Interviewer: The target is a BrnT family toxin from Eubacteriales, possibly just one domain of it, and the binder is an 85-residue minibinder.

Target sequence: MKVYQIGWTKDRINHIARHKIEPYEVEQVAFEDPHRLIMKVHVSYSDSNKFIYRLLGRTEGGRYLAFFFIPQGRGTVYPVTAREMDAAERRLYNANRR

Starting binder: ESEADAGLSPEERERSREMRALPARFDDLGAQISRYREMELAAAARGGSLSPEEQAAMAALQQQMGVVIPKIVDNHREMQRLARQ

Computed backbone of the complex, before any changes:
């Protein structure tokens, strides 16, 4: 899966601002980090194939971010939320850099 | 009320409110799950694991996340469907 464009809305920008994250930081991790990891976040307790994606990446400033999104087609994604990685996520990200 | 709500039907406004509330719920559940993962990693470093009570608490949070994620997806898909009409 490739992310080429993020469909920001004012509501989504305001939401990630709660985590002190700006759209340009999410764009750095999604577009410019060659080590970014993208994985599905599945519902394990239902027959539903409904999931969101988690992108793990680092900003130019060195922040470790987790970005959650839903694909909209043609490489455009709807941003659900973004936050700093937890320790397990950082370990996964760093282990995958090889 | 945001500019994004302008011109929405009552049903669309309610869905838009849920679309705003569900990511906050996702964040809160995620933060709680992350705290248990940190405890789990710390316990593993000492050769241990989470207690049965702690494992059950984390599993309950994961089950709640299993309800929230499909709702986020469904609300987004329905908003896209309505916007195309």
């Amino acid at each position: 899966m490739k992310v080429y464009q993020i469909g920001w809305t004012k509501d989504r920008i305001n939401h990630i601002a709660r985590h002190k994250i700006e759209p340009y930081e999410v764009e750095q991790v999604a577009f410019e980090d060659p080590h970014r990891l993208i994985m599905k976040v599945h519902v394990s307790y239902s027959d539903s194939n409904k999931f969101i994606y988690r992108l793990l990446g680092r900003t130019e400033g060195g922040r470790y971010l987790a970005f959650f999104f839903i694909p909209q087609g043609r490489g455009t994604v709807y941003p659900v939320t973004a936050r700093e990685m937890d320790a397990a996520e950082r370990r996964l990200y760093n282990a995958n850099r090889r | 009320e945001s500019e994004a709500d302008a011109g929405l039907s009552p049903e669309e406004r309610e869905r838009s409110r849920e679309m705003r509330a569900l990511p906050a719920r996702f964040d809160d559940l995620g933060a709680q799950i992350s705290r248990y993962r940190e405890m789990e990693l710390a316990a593993a470093a000492r050769g241990g694991s989470l207690s049965p009570e702690e494992q059950a608490a984390m599993a309950a949070l994961q089950q709640q996340m299993g309800v929230v994620i499909p709702k986020i997806v469904d609300n987004h898909r329905e908003m896209q469907r309505l916007a195309r009409q």

What does the site look like?

Designer: Strands supply the target's hydrophobic Phe68, Ile70 and Val80, beside loop residues Val41, Phe51 and Ile52. Around them lie polar groups, including His15, Lys50, Arg83 and Asp86. The binder meets this surface with two helices. All structures and binding effects here are computational predictions, with no experimental measurements behind them.

Interviewer: The starting binder is the current lead. What do p.Glu38Asp in helix 1 and p.Asp74Asn in helix 2 do to it?

Designer: The design is a far poorer predicted binder, with no reliable placement on the target. Glu38 originally hydrogen-bonds to the backbone of target Ala87, and Asp74 forms a salt bridge with target Lys50. Shortening one and neutralizing the other could cost both interactions.

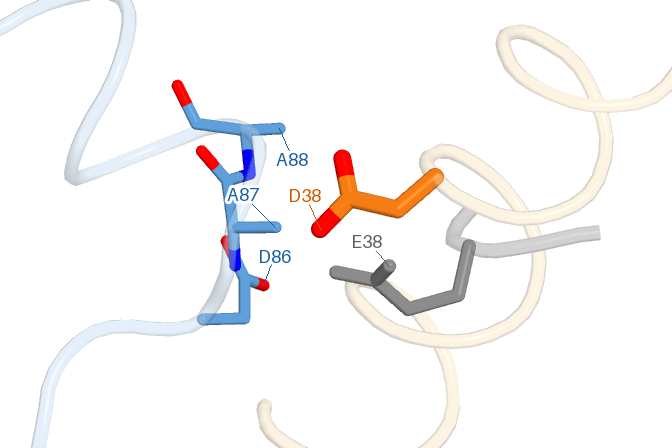
The p.Glu38Asp change on the earlier pose near target Asp86, Ala87 and Ala88, with the old side chain gray, the new orange and target residues blue. Throughout, dashed lines are the polar contacts of just the one model drawn; the text follows the consensus of the predictions, so the two can differ.

Interviewer: How about p.Phe26Pro in helix 1 with p.Gln80Tyr in helix 2?

Designer: It ranks lower. Phe26 rests against target Ile52, Phe68 and Thr81; proline, which can also distort a helix, loses that packing. Tyr80 gains a hydrogen bond to target Gln5, but the binder shifts, and its Asp27 loses hydrogen bonds to target His19 and Thr81.

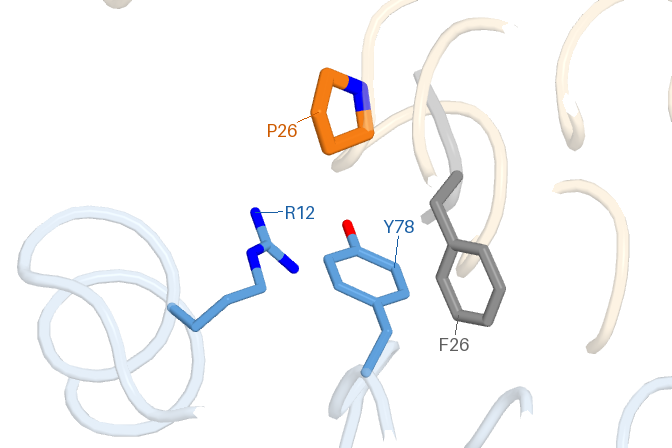
The p.Phe26Pro change near target Arg12 and Tyr78, with the old binder on the new pose.

Interviewer: And p.Glu38Gly with p.Ile72Lys, in helix 2?

Designer: This is predicted to bind much worse, and its position is uncertain. Glycine removes the side chain reaching target Ala87, while lysine puts a charge where Ile72 meets the nonpolar target Val80. Either could be responsible.

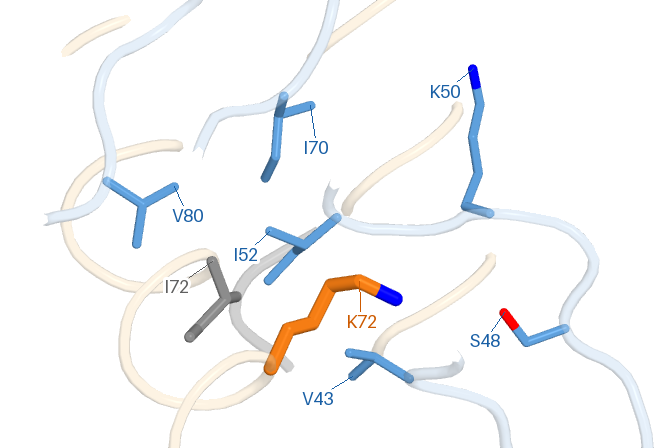
The p.Ile72Lys change near target Ile52, Ile70 and Val80.

Interviewer: What comes of p.Ser34Tyr in helix 1 and p.Val73Trp in helix 2?

Designer: A much weaker binder is expected. Trp73 extends valine's contact with target Lys50 to Phe51 and Ile70. However, Tyr34 lacks serine's hydrogen bond to target Asp86, and binder Glu38 leaves target Ala87. The larger ring may crowd that end of the site.

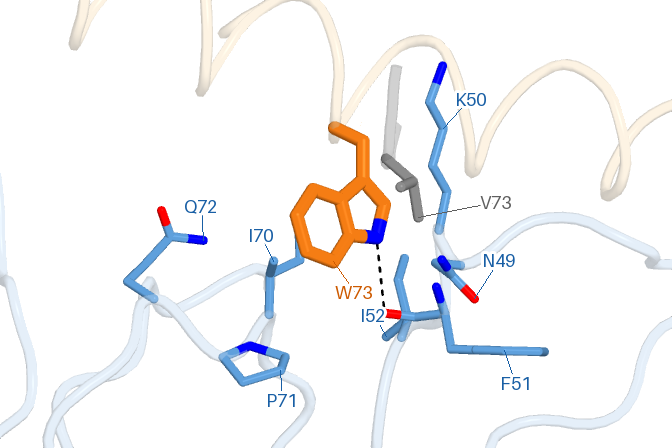
The p.Val73Trp change near target Lys50, Phe51 and Ile70.

Interviewer: Take p.Arg20Leu in helix 1 with p.Gln62Leu in helix 2.

Designer: That ranks far lower, without a dependable binding arrangement. Arg20 lies against target Asp11, whereas Gln62 only grazes target Tyr45. Losing a positive charge beside an aspartate is a plausible cause, though it isn't isolated.

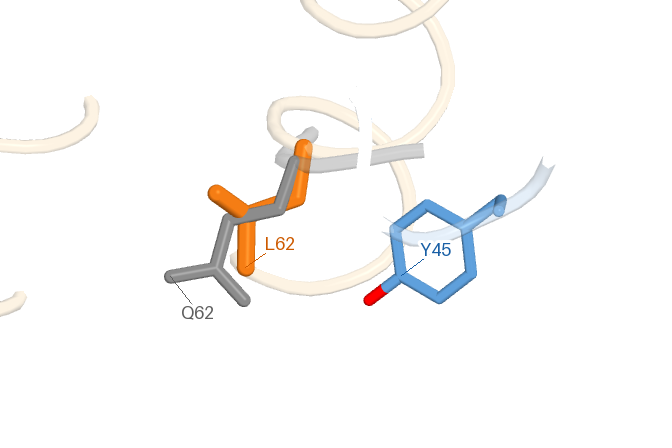
The p.Gln62Leu change on the earlier pose, beside target Tyr45.

Interviewer: What about p.Arg20Glu with p.Ile69Gln, in helix 2?

Designer: It is a much poorer predicted binder. Glu20 loses the contact with target Asp11, consistent with charge repulsion. Ile69 covers target Val41, Phe51 and Ile52; glutamine keeps only Ile52, hydrogen-bonding to its backbone. A polar group seems a poor substitute on this greasy patch.

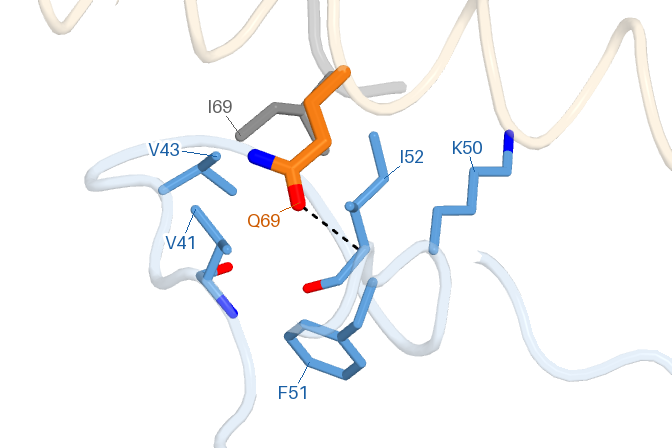
The p.Ile69Gln change near target Val41, Phe51 and Ile52.

Interviewer: How do p.Phe26Tyr and p.Ile72Val fare?

Designer: The design ranks far lower. Tyrosine adds just a hydroxyl and valine removes just a carbon, yet both now merely brush the target. The binder moves, and its Glu38 loses target Ala87. These hydrophobic contacts appear to need a close fit.

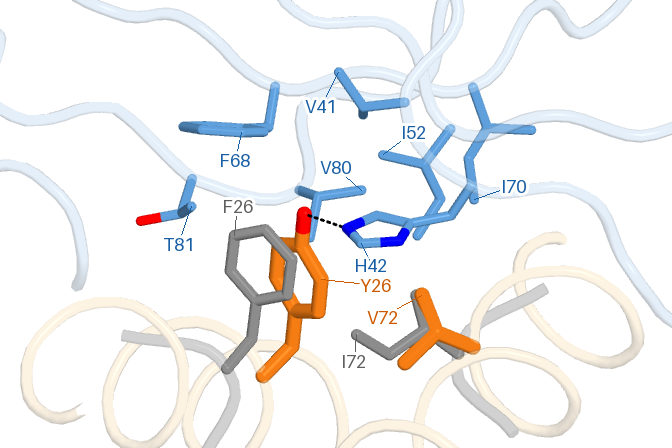
The p.Phe26Tyr and p.Ile72Val changes near target Ile52, Phe68, Ile70 and Val80.

Interviewer: And p.Ser34Tyr with p.Arg37Tyr, both in helix 1?

Designer: They are predicted to bind far worse, with no trustworthy pose. Target Asp86 originally takes a hydrogen bond from Ser34 and a salt bridge from Arg37. Bulky, neutral rings probably serve that carboxylate poorly.

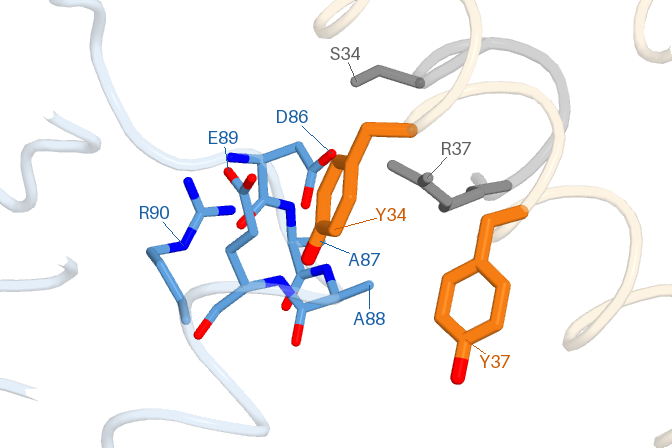
The p.Ser34Tyr and p.Arg37Tyr changes on the earlier pose, near target Asp86, Ala87 and Ala88.

Interviewer: What happens with p.Glu12Met and p.Gly30Ser, both in helix 1?

Designer: This is a better predicted binder and becomes the current lead. Ser30 hydrogen-bonds to target Arg83, where glycine has no steady contact, and binder Met19 gains target Asp11. Neither glutamate nor methionine at binder position 12 touches the target consistently. The new bond is an appealing explanation, but the changes aren't separated.

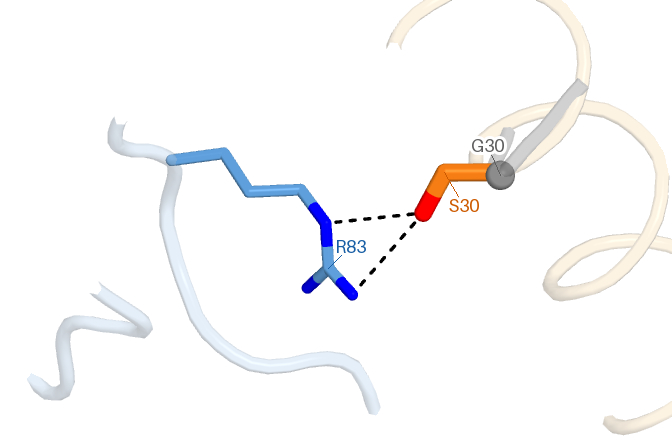
The p.Gly30Ser change beside target Arg83.

Interviewer: What do p.Phe26Met and p.His76Trp, in helix 2, do from there?

Designer: The design ranks about level, so the current lead stays. Methionine, hydrophobic and flexible, preserves the packing on target Ile52, Phe68 and Thr81. Trp76 lies against target Ile70, Gln72 and Tyr78, without histidine's hydrogen bond to Gln72. Binder Ser30 also loses its bond to target Arg83, so that bond may be dispensable.

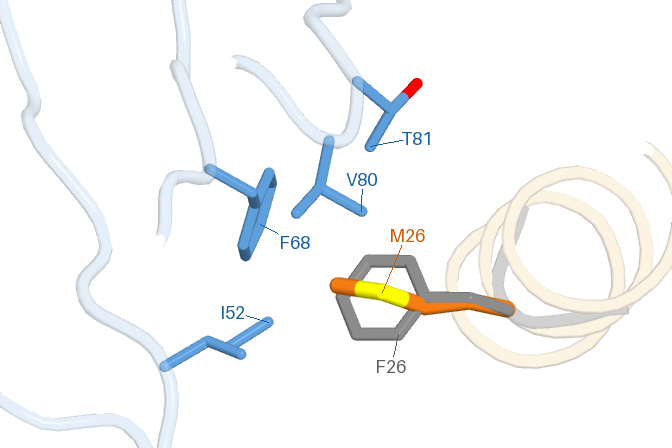
The p.Phe26Met change near target Ile52, Phe68, Val80 and Thr81.

Interviewer: How about the helix 1 neighbors p.Pro23Ser and p.Ala24Ile?

Designer: The design is expected to be a stronger binder, and both changes join the current lead. Proline touches target Val80; serine instead hydrogen-bonds to target Arg12 and His15, and may let the helix form more regularly. Ile24 packs along target Arg18, which alanine scarcely reaches. Binder Ala4 also settles against target Lys10 and Asp11. Either change could drive the gain.

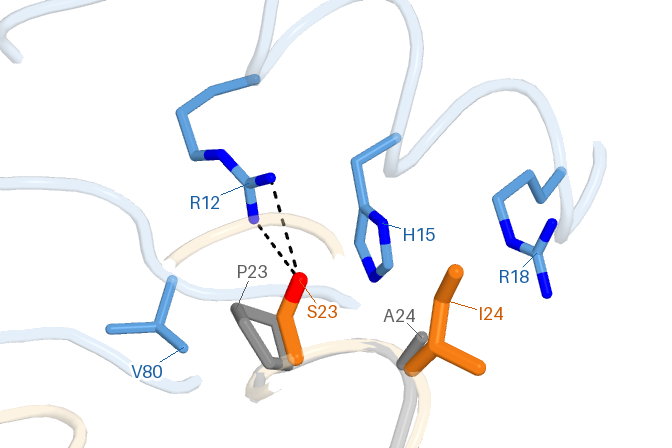
The p.Pro23Ser and p.Ala24Ile changes near target Arg12, His15, Arg18 and Val80.

Interviewer: And p.Phe26Thr with p.Pro70Leu, in helix 2?

Designer: That is a poorer predicted binder. Leu70 broadens proline's contact with target Lys50 to Val43, Tyr45 and Ile52. But Thr26 seems too short to replace the ring and only skims target His15. The binder repositions, and its Ala4 contacts disappear.

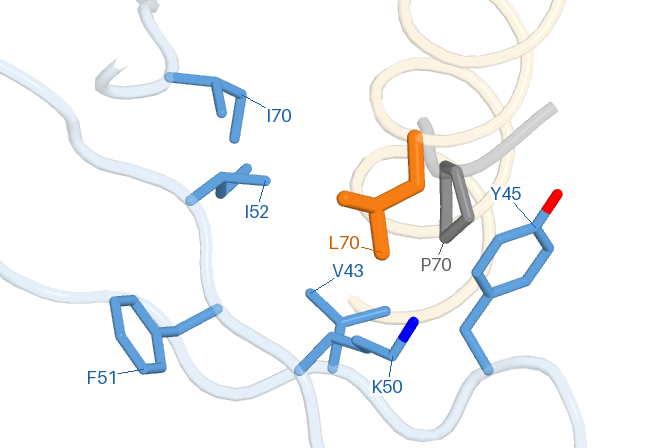
The p.Pro70Leu change near target Val43, Tyr45, Lys50 and Ile52, with the old binder on the new pose.

Interviewer: What follows from p.Ser30Glu and p.Ile72Trp?

Designer: A much weaker binder is expected, and no convincing pose emerges. Glutamate could in principle pair with target Arg83, serine's partner, but tryptophan may be too large for isoleucine's place against target Val80. Their separate effects are unknown.

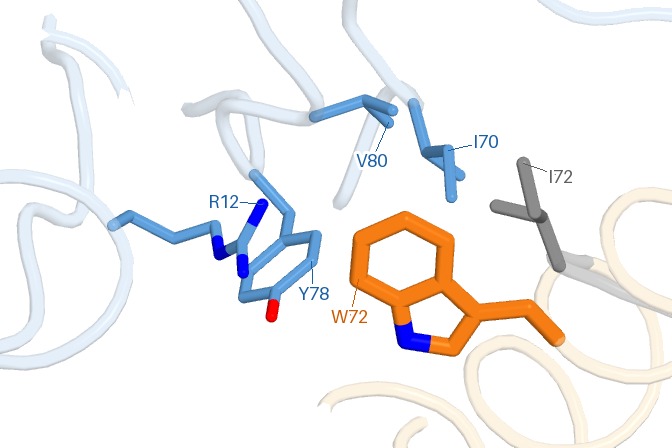
The p.Ile72Trp change near target Ile70, Tyr78 and Val80.

Interviewer: Consider p.Leu41Ala in helix 1 with p.Pro70Lys.

Designer: Predicted binding is essentially unchanged. Alanine gives up leucine's packing on target Ala87, Ala88 and Arg91. Lys70 keeps target Lys50 and adds Asp47, while binder Glu38 gains a salt bridge to target Arg91. Gains may offset losses. Neither change is kept.

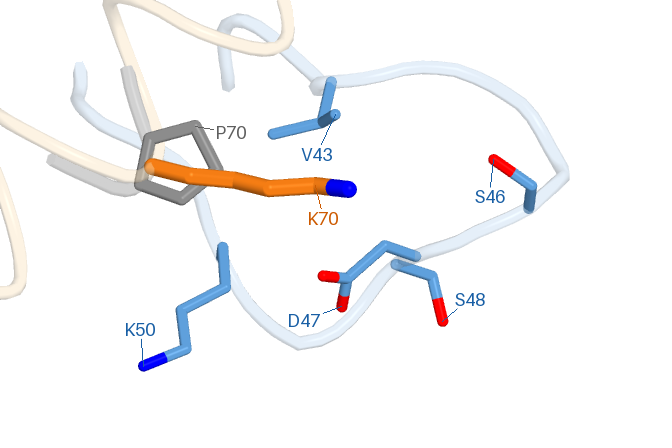
The p.Pro70Lys change near target Asp47 and Lys50.

Interviewer: What about p.Ala59Thr and p.His76Phe, both in helix 2?

Designer: The design ranks about the same and isn't carried forward. Thr59 leans on target Tyr45, which alanine hardly touches. Phe76 retains target Ile70, Gln72 and Tyr78, suggesting that ring packing matters more here than histidine's hydrogen bond.

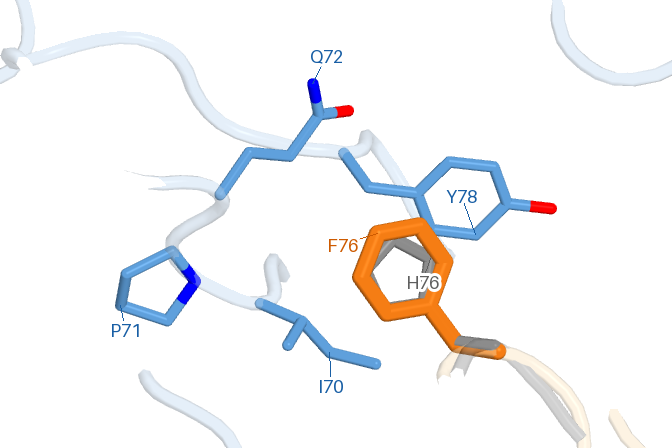
The p.His76Phe change near target Ile70, Gln72 and Tyr78.

Interviewer: And p.Ile24Thr with p.Gln80Ile?

Designer: It is a comparable predicted binder, leaving the current lead in place. Thr24 swaps packing on target Arg18 for a hydrogen bond; arginine offers both a carbon chain and a polar tip. Ile80 largely loses glutamine's contact with target Gln72.

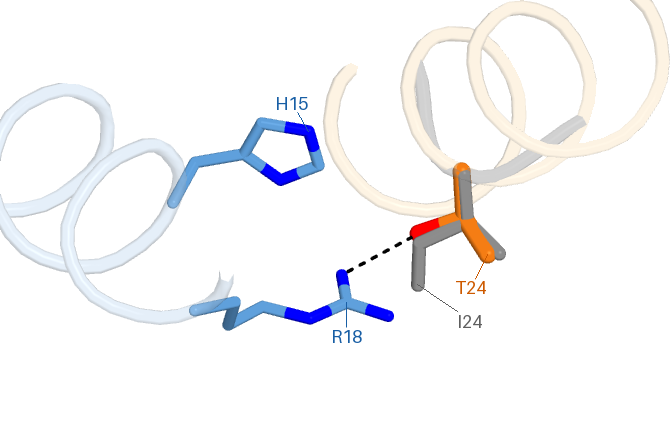
The p.Ile24Thr change near target His15 and Arg18.

Interviewer: How do p.Ala4Ile, in the binder's opening loop, and p.Ala59Leu fare?

Designer: They are predicted to bind about as well, and aren't retained. Ile4 keeps target Asp11 and trades Lys10 for Asn14. Leu59 reaches target Tyr45, but the added contact brings no evident benefit.

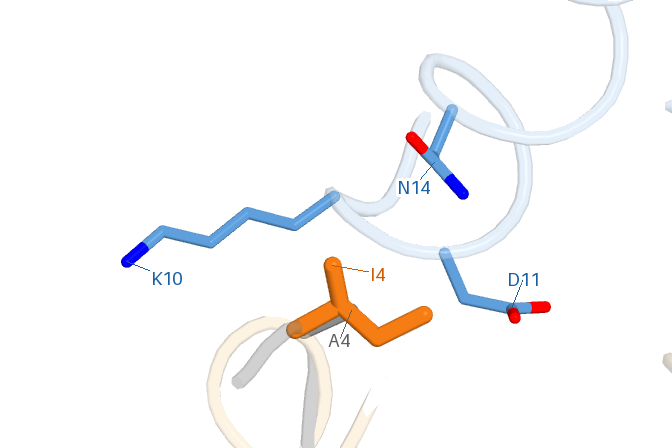
The p.Ala4Ile change near target Lys10, Asp11 and Asn14.

Interviewer: And p.Ala59Met with p.Gln63Ser, also in helix 2?

Designer: The ranking holds about steady, so the current lead remains. Methionine adds packing on target Tyr45, and serine still touches that ring as glutamine does. This loop seems to accept varied partners.

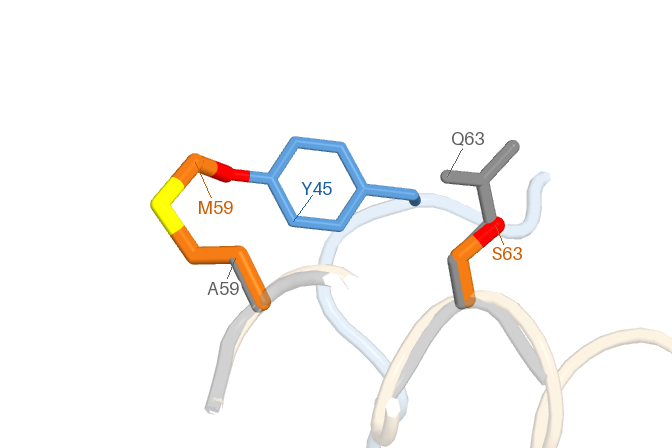
The p.Gln63Ser and p.Ala59Met changes beside target Tyr45.

Interviewer: Which design comes out best overall?

Designer: The one carrying p.Glu12Met, p.Pro23Ser, p.Ala24Ile and p.Gly30Ser. It is a far better predicted binder than the start, with a confidently modelled interface.

Final binder: ESEADAGLSPEMRERSREMRALSIRFDDLSAQISRYREMELAAAARGGSLSPEEQAAMAALQQQMGVVIPKIVDNHREMQRLARQ

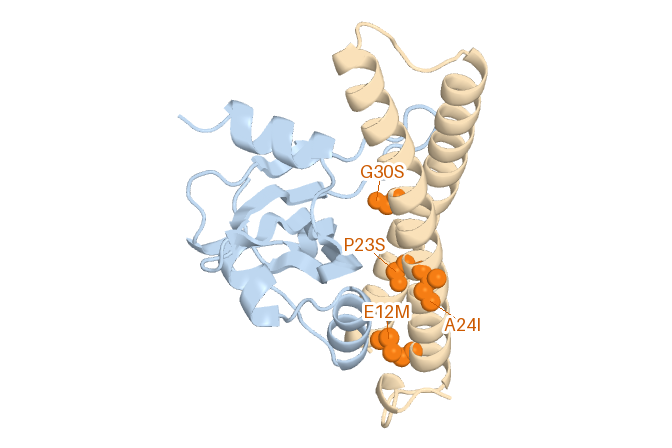
The whole final complex, with the target pale blue, the binder pale orange and side chains that differ from the start as orange spheres.

Interviewer: What does this target want from a binder?

Designer: The changes come in pairs, so single-position lessons are inferences. The predictions favor a closely fitted hydrophobic center: phenylalanine, or perhaps methionine, at binder position 26 against target Ile52 and Phe68, with isoleucines at 69 and 72 against target Phe51 and Val80. Binder position 76 accepts several aromatic rings.

Around that center, they favor small hydrogen-bonding side chains on helix 1: Ser23 toward target Arg12 and His15, Ser30 toward target Arg83, and Ser34 toward target Asp86. Binder Asp27 bonds to target His15, His19 and Thr81, while isoleucine or threonine at 24 suits target Arg18. They also favor keeping binder Arg20 opposite target Asp11, Glu38 by target Ala87, and Asp74 opposite target Lys50.

In the binder, the predictions argue against proline, threonine or tyrosine at 26, glutamine at 69, resizing or charging Ile72, tyrosine at 34, shortening Glu38, and removing Arg20's positive charge. Extra packing on target Tyr45 brings little predicted reward.